# Mutational analysis of a minibinder against a TNase-like domain

The target was a TNase-like domain-containing protein from Hyphomicrobiaceae.

Target sequence: MLKHLLLFCTTLIAGAAIGATGTWHYFIIQPRDYSAFSGVPEIVNADTLDFAAVRVRLHGIDAPESKNGKCALNDREWNCFQSSIDGLRDLIVGGSIDCKWTGERANSQPVVKCEVAGDDVSWWLVRNGYAVAFLKYSRDYADAEEAARIHRLGLWADGSALPREWWLKRHAPDRSKQPKLVGD

Starting minibinder sequence: MWEDPNGILIDIIDPDGDGIFYLVAINPRTGATATTPLTDREVRELSRDPDVPREYRDFLRSR

Predicted starting complex, target first:
């Protein structure tokens, strides 16, 4: 009873203190929409970056995730999640990344377009087979993906198969070319 | 710059000198930043916030 009353009073005080505590209200209770991001991010996934405690999602692409980022290459398991992170890290080496908010959100995360030395990061990731074009939301990288498939790069290499749970969960069946999936 | 409770450095700048202020969040370990322009309402709120250092409150009022 007393502990729940203190929690309730703390909640009410926190509500009232929103206007009185200023900066803590500004960063803790009411996260703001940052419009630009720069520097060397922490890489969560190849499509998901952390700038100054703001996590952002790259526009128009989807990269393998840690829990389902095990691809196959013939009869061996291949960590395509880590490979995509390493590829992005190599792209950023010696420079910084500059991102701009698109005005859209995905799972409460700002969706951003990013560049390294004037090169579109999403395009580079898809073109090199580190990510796929997320055609549900954008066709901006469809041609980059086609080129990656034709040149058999990364995720599209001969004998490679994508993680089934990642692919099926996030992509509608498409009557165009389909990748080989783990367990086929 | 000042530090928020999570260890993120905060700055407020007027890079063009035109009275359009920008909030900057900075990761002190990496130097990575997030930046946004402040609305007029946000400028007024921050200029009166006791958790904002006096120098920045004065800066926001200087326009």
């Amino acid at each position: 009873m007393l502990k729940h009353l203190l929690l309730f009073c703390t909640t009410l005080i926190a509500g009232a203190a929103i206007g009185a505590t200023g900066t803590w209200h500004y960063f803790i209770i009411q996260p703001r929409d940052y419009s630009a991001f720069s520097g060397v991010p922490e890489i969560v996934n190849a499509d998901t970056l952390d700038f100054a405690a703001v996590r952002v999602r790259l526009h128009g692409i989807d990269a393998p995730e840690s829990k389902n980022g095990k691809c196959a290459l013939n009869d061996r398991e291949w960590n395509c999640f880590q490979s995509s992170i390493d590829g992005l890290r190599d792209l950023i080496v010696g420079g910084s990344i500059d991102c701009k908010w698109t005005g859209e959100r995905a799972n409460s995360q700002p969706v951003v377009k990013c560049e390294v030395a004037g090169d579109d990061v999403s395009w580079w990731l898809v073109r090199n087979g580190y990510a796929v074009a997320f055609l549900k939301y954008s066709r901006d990288y469809a041609d980059a993906e086609e080129a990656a498939r034709i040149h058999r790069l990364g995720l599209w290499a001969d004998g490679s198969a994508l993680p089934r749970e990642w692919w099926l969960k996030r992509h509608a069946p498409d009557r165009s070319k389909q990748p080989k999936l783990v367990g086929d | 710059m000042w530090e928020d409770p999570n260890g993120i450095l905060i700055d407020i700048i007027d890079p063009d000198g035109d009275g359009i202020f920008y909030l900057v969040a900075i990761n002190p370990r990496t130097g990575a930043t997030a930046t946004t322009p402040l609305t007029d309402r946000e400028v007024r709120e921050l200029s009166r916030d006791p958790d904002v250092p006096r120098e920045y409150r004065d800066f926001l009022r200087s326009r």

All structures and outcomes described here were computed, and none was tested by experiment.

## Trial 1: P5K/L23I

In the starting design, which served as the first baseline, the binder's loop residue P5 rested against target W24, and its strand residue L23 against target F27 and R32. The mutations P5K/L23I were predicted to be tolerated, and the baseline was kept. Neither new side chain held a steady contact with the target, suggesting that the original contacts were dispensable in this pose.

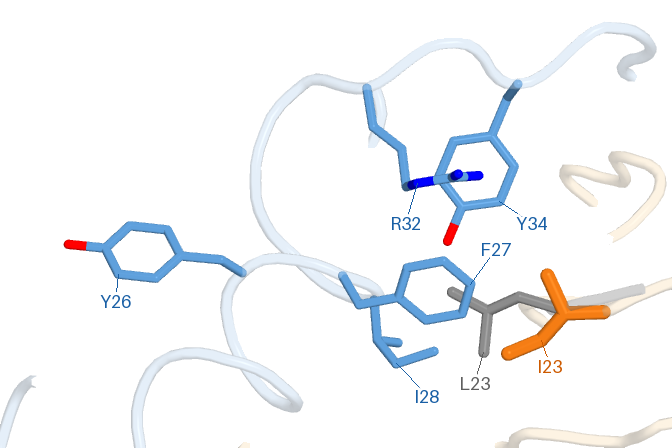
Binder L23I near target F27, R32 and Y34, with the old side chain in gray, the new one in orange and target residues in blue. Throughout, dashed lines are the polar contacts of just the one model drawn; the text goes by what most predictions agree on, which may be fewer bonds.

## Trial 2: L38W/E42R

Binder L38, in a loop, only grazed target R32, while E42, in the first helix, formed a salt bridge with that arginine. L38W/E42R underperformed the baseline in silico and was discarded.

In a shifted pose, W38 lay against target I28, and R42 just reached F27 and I28. Binder W2 gained contacts with target H25 and I29, but the hydrogen bond from the backbone of binder T35 to target S35 was lost. Reversing the charge removed the salt bridge, a plausible cost, although the bulky tryptophan may also have contributed.

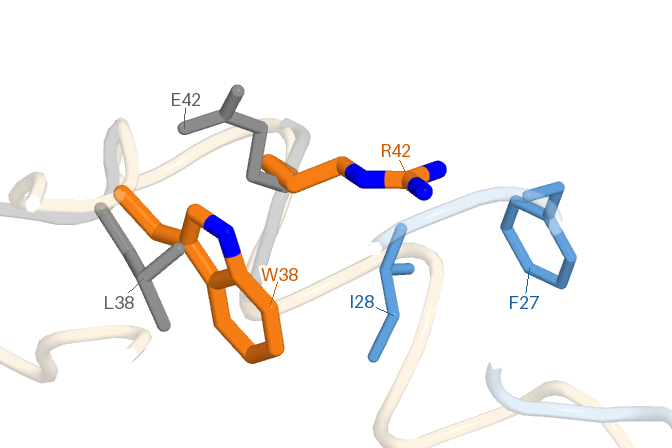
L38W/E42R beside target F27 and I28, with the earlier binder superimposed on the new pose.

## Trial 3: P5L/L23N

P5L/L23N revisited the binder positions that touched target W24 and the F27/R32 pair, respectively. Predicted affinity fell, so neither mutation was retained.

L5 found no stable partner, and N23 met target P31 instead. The binder moved, and its E42 lost the salt bridge to target R32. Since isoleucine had been tolerated at position 23 even without steady contacts, the position may need a nonpolar, strand-compatible residue more than any particular partner.

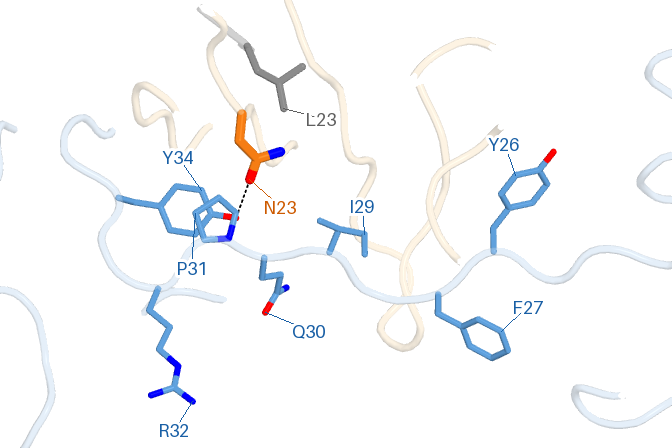
L23N among target residues including F27, P31, R32 and Y34.

## Trial 4: A25K/I26Y

A25K/I26Y changed neighbors in the binder's third strand, where A25 contacted target Y34 and I26 brushed target A52. The modelled interface deteriorated sharply, and the pair was rejected.

K25 and Y26 kept the same partners, but the binder shifted. Its I8 lost target A53, while its T30 and T33 gained hydrogen bonds to the target's V40 backbone and S38. The contacts do not explain so large a decline; a charge or a large ring may have been hard to accommodate in this strand.

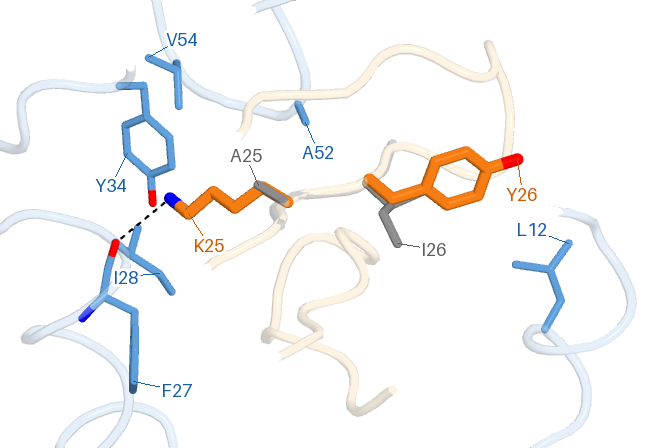
A25K/I26Y near target Y34, A52 and V54, with the earlier binder overlaid on the new pose.

## Trial 5: A34R/D49Y

Binder A34, in the fourth strand, sat against target Y34 and F37, and loop residue D49 hydrogen-bonded to the backbone of target T23. A34R/D49Y was predicted to be severely damaging and was not carried forward.

The variant could not be placed reliably on the target. A long, charged arginine may have suited the aromatic surroundings poorly, and tyrosine may have failed to replace the aspartate's hydrogen bond, but the two effects could not be separated.

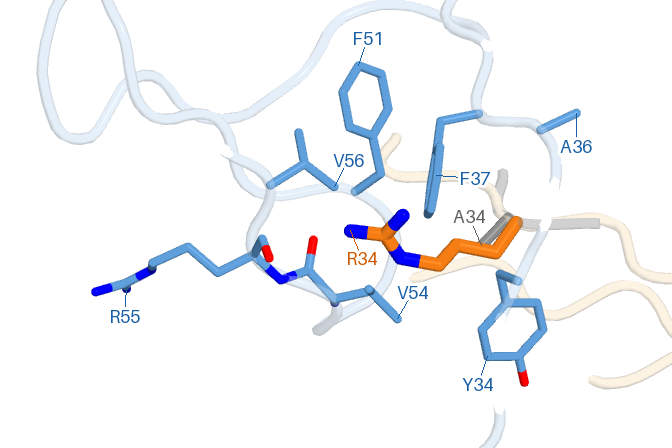
A34R near target Y34, F37, F51 and V54, with the variant superimposed on the baseline pose.

## Trial 6: I26V/A34Q

I26V/A34Q trimmed the binder residue that skimmed target A52 and lengthened the one facing target Y34 and F37. Predicted affinity was essentially unchanged, and the baseline stood.

V26 stayed in marginal contact with A52, while Q34 reached target I28 and F51 and hydrogen-bonded to the A53 backbone. In the adjusted pose, binder T33 gained hydrogen bonds to the backbone of target V40, but binder P5, I8 and A25 lost contacts with target W24, A53 and Y34, respectively. Gains and losses apparently balanced. Position 34 could thus accept a longer, neutral side chain that found a polar partner.

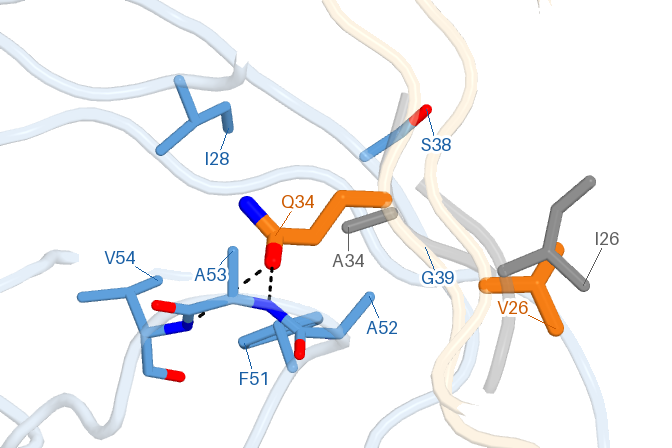
I26V/A34Q near target I28, F51, A52 and A53, with the earlier binder overlaid on the new pose.

## Trial 7: P5L/A25L

P5L/A25L placed leucines where the binder touched target W24 and Y34. The variant performed about as well as the baseline in silico and did not replace it.

L5 again lacked a steady contact, L25 remained against target Y34, and a shift brought binder A34 against target V54. Position 25 evidently had room for a larger nonpolar residue. Tolerance of P5L here also made L23N the likelier cause of the decline in trial 3.

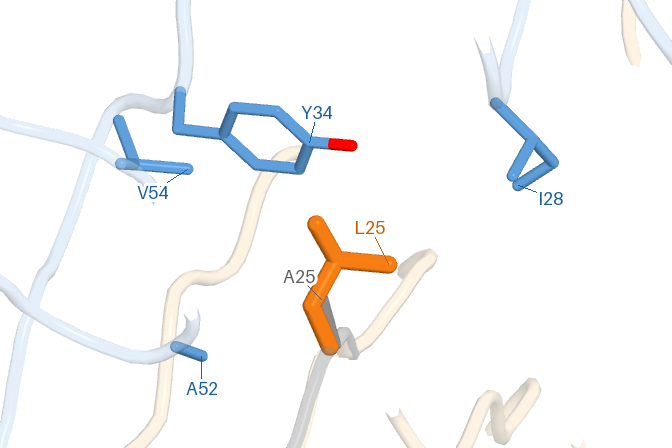
A25L near target I28, Y34, A52 and V54, with the earlier binder superimposed on the new pose.

## Trial 8: I10Y/I26W

Binder I10, in the second strand, had no stable target contact, and I26 lay at the edge of target A52. With I10Y/I26W, predicted affinity fell steeply, and both mutations were dropped.

No dependable binding pose emerged. Position 26 had now accepted valine, whereas both variants with an aromatic residue there had fared badly. This suggested a size limit, although each aromatic had come with a second mutation.

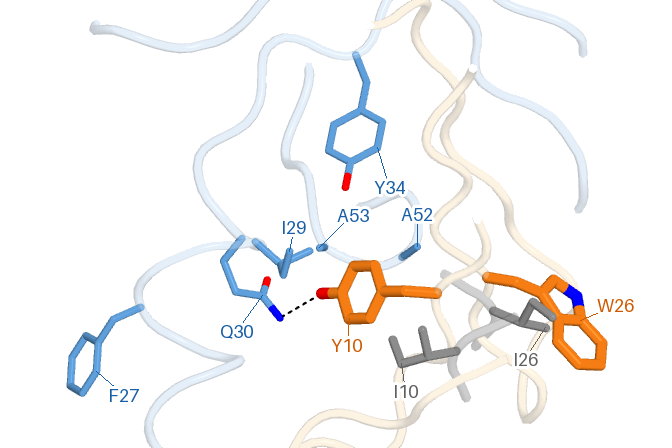
I10Y/I26W with target residues including F27, Y34, A52 and A53.

## Trial 9: N27H/A32F

N27H/A32F introduced rings at binder strand positions that contacted the adjacent target residues A52 and F51, respectively. The variant underperformed the baseline by a wide margin in silico and was set aside.

Its position on the target was too uncertain to assign contacts. Binder A32 immediately preceded the segment that paired with the target's strand, so a phenylalanine there may have held the backbones apart. The histidine could equally have been responsible.

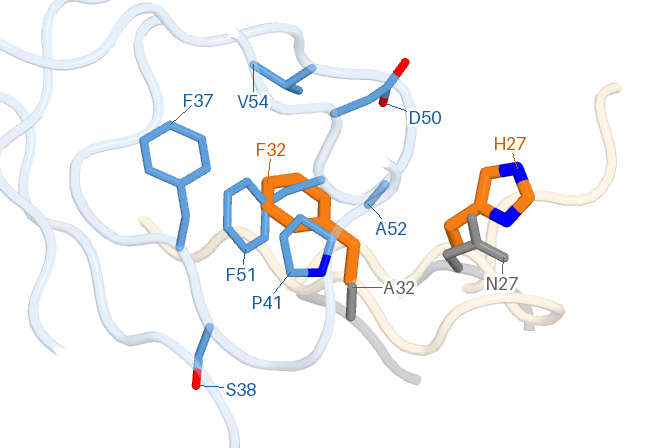
N27H/A32F near target S38, P41, F51 and A52, with the variant overlaid on the baseline pose.

## Trial 10: N27P/D49E

N27P/D49E altered the binder asparagine beside target A52 and the aspartate bonded to the target's T23 backbone. The pair was predicted to be highly damaging, leaving the starting design as the baseline.

Again, the complex could not be modelled with confidence. Proline lacks a backbone amide hydrogen and may have disrupted the binder's third strand. Glutamate preserved the charge at position 49, though its extra length may have misplaced the hydrogen bond.

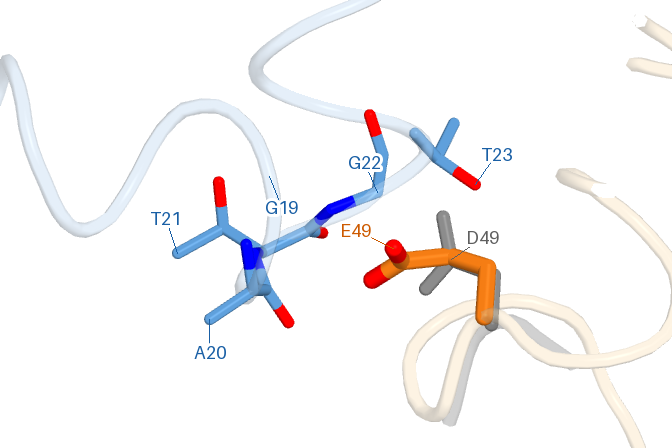
D49E beside target residues G19 to T23, with the variant superimposed on the baseline pose.

## Trial 11: I10M/V52W

Neither binder I10 nor the loop residue V52 engaged the target consistently. On introducing I10M/V52W, the modelled interface improved, and this variant became the baseline.

M10 lightly touched target Y34, and W52 grazed target I28. The binder shifted, and its P5 left target W24. Such faint contacts hardly explain the gain, which may reflect better seating of the whole binder and cannot be assigned to either mutation alone.

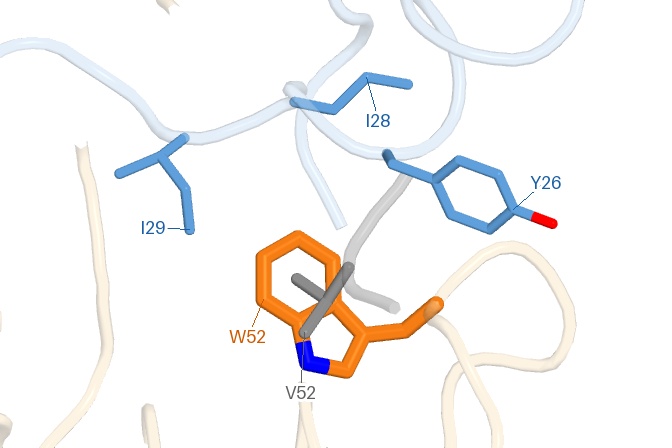
V52W near target Y26, I28 and I29, with the earlier binder overlaid on the new pose.

## Trial 12: P5V/E45R

In the new baseline, neither binder P5 nor the helical residue E45 had a steady target partner. P5V/E45R greatly lowered predicted affinity and was rejected.

The binder adopted a different pose, with R45 lying against and hydrogen-bonding to target Y26, while V5 remained unengaged. Because position 5 had tolerated other substitutions, the charge reversal was the stronger suspect, perhaps through favoring a poorer arrangement.

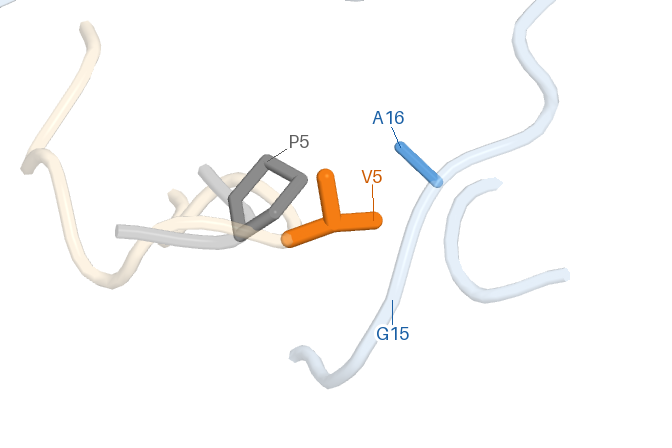
P5V near target G15 and A16, with the earlier binder superimposed on the new pose.

## Trial 13: I8H/A32V

Binder I8, in the second strand, contacted target A52 and A53, while A32 lay loosely against target S38, G39, V40, F51 and A52. The modelled interface deteriorated markedly with I8H/A32V, so the baseline was retained.

H8 kept only the A53 contact, whereas V32 pressed against target G39, V40 and F51. As the pose shifted, binder L23 lost target Y34 and binder P5 met target I29. Both variants enlarging position 32 had now fared badly, consistent with a tight site, although the more polar histidine may also have suited the target's alanines poorly.

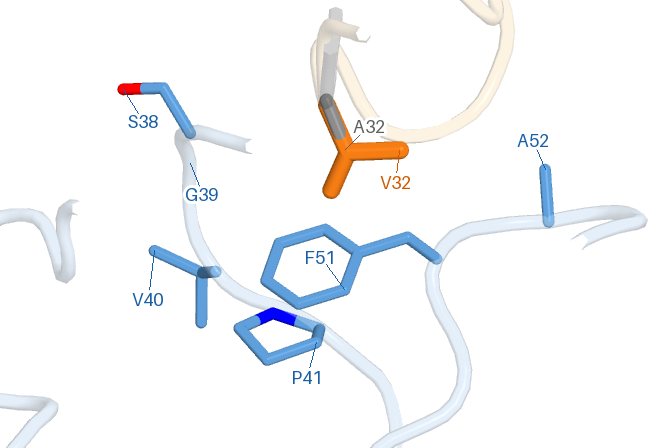
A32V among target S38, G39, V40, P41, F51 and A52.

## Trial 14: L23K/L46M

Binder L23 now rested against target R32 and Y34, and L46, in the first helix, made no lasting target contact. L23K/L46M underperformed in silico and was not adopted.

K23 contacted target F27 and Y34, M46 reached target T23 and F27, and binder A32 settled against target F51. However, the shift broke the hydrogen bond between the backbone of binder T35 and target S35. Lysine may have been unfavorable near the positively charged target R32, and the result echoed the earlier decline with a polar residue at position 23.

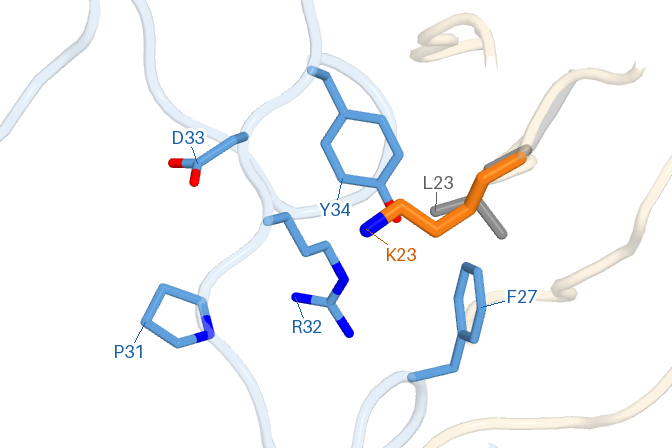
L23K near target F27, R32 and Y34, with the earlier binder overlaid on the new pose.

## Trial 15: T36V/R54A

Binder T36, in the fourth strand, hydrogen-bonded to the backbone of target D33 and touched target Y34. R54, in the second helix, had no steady target contact. T36V/R54A was predicted to be advantageous and was adopted as the baseline.

The binder took up a different pose, in which V36 nestled against target F37 and P110, while A54 made no steady contact. Exchanging threonine's hydroxyl for a methyl group removed the side chain's capacity to hydrogen-bond and plausibly favored this nonpolar site. An indirect contribution from R54A could not be excluded.

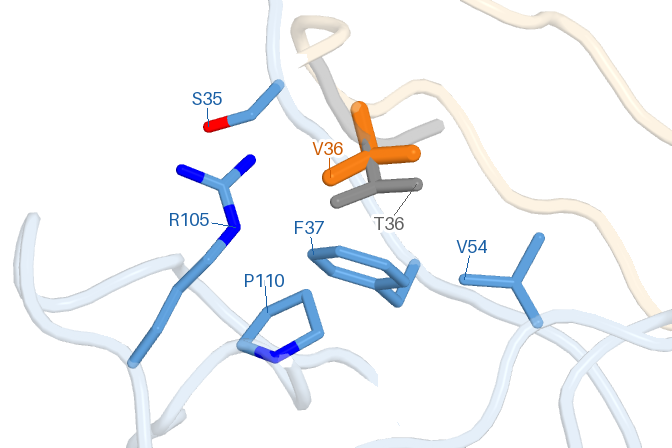
T36V near target F37, R105 and P110, with the earlier binder superimposed on the new pose.

## The I10M/T36V/V52W/R54A design

The best design combined the mutations of trials 11 and 15. It far outperformed the starting design in silico, and its interface was predicted with confidence.

Final minibinder sequence: MWEDPNGILMDIIDPDGDGIFYLVAINPRTGATATVPLTDREVRELSRDPDWPAEYRDFLRSR

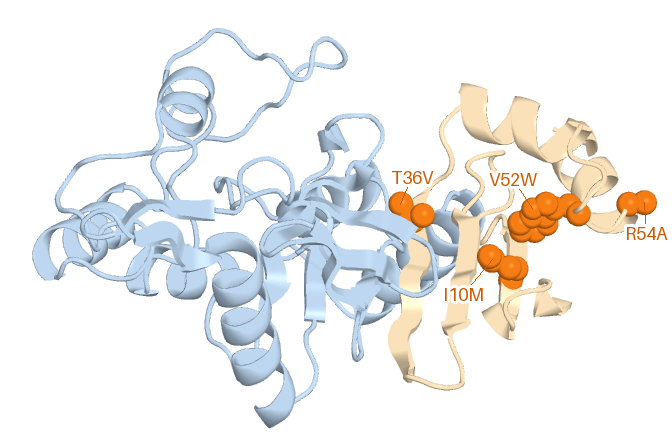
The final complex, with the target in pale blue, the binder in pale orange and side chains that differ from the start as orange spheres.

## What the predictions favor against this target

The predictions favored a binder strand paired with the target's A36–S38 strand. Binder T33 and T35 made backbone hydrogen bonds to target S38 and A36, with T33 also bonding to the S38 side chain. Small or medium nonpolar residues lined this pairing: binder A32 against target F51, A34 against F37, F51 and V54, and V36 against F37 and P110.

On one flank, binder I8, A25 and N27 enclosed target A52. On the other, binder P37 contacted target W101 and made a backbone hydrogen bond to R105, against which binder T39 also lay. Target Y34 was held by binder P15, D16 and Y22, the last two supplying hydrogen bonds. These contacts at positions 15, 16, 22, 37 and 39 were never probed by mutation, and the early contacts with target T23, W24 and R32 were absent from the final interface.

Because every trial paired two mutations, the cautions are tentative. The predictions disfavored enlarging binder position 32, aromatics at 26, polar or charged residues at 23, lysine at 25, arginine at 34, 42 or 45, and the replacements tried at 8, 27 and 49. Overall, they favored compact, mostly nonpolar side chains that let the two strands pair closely.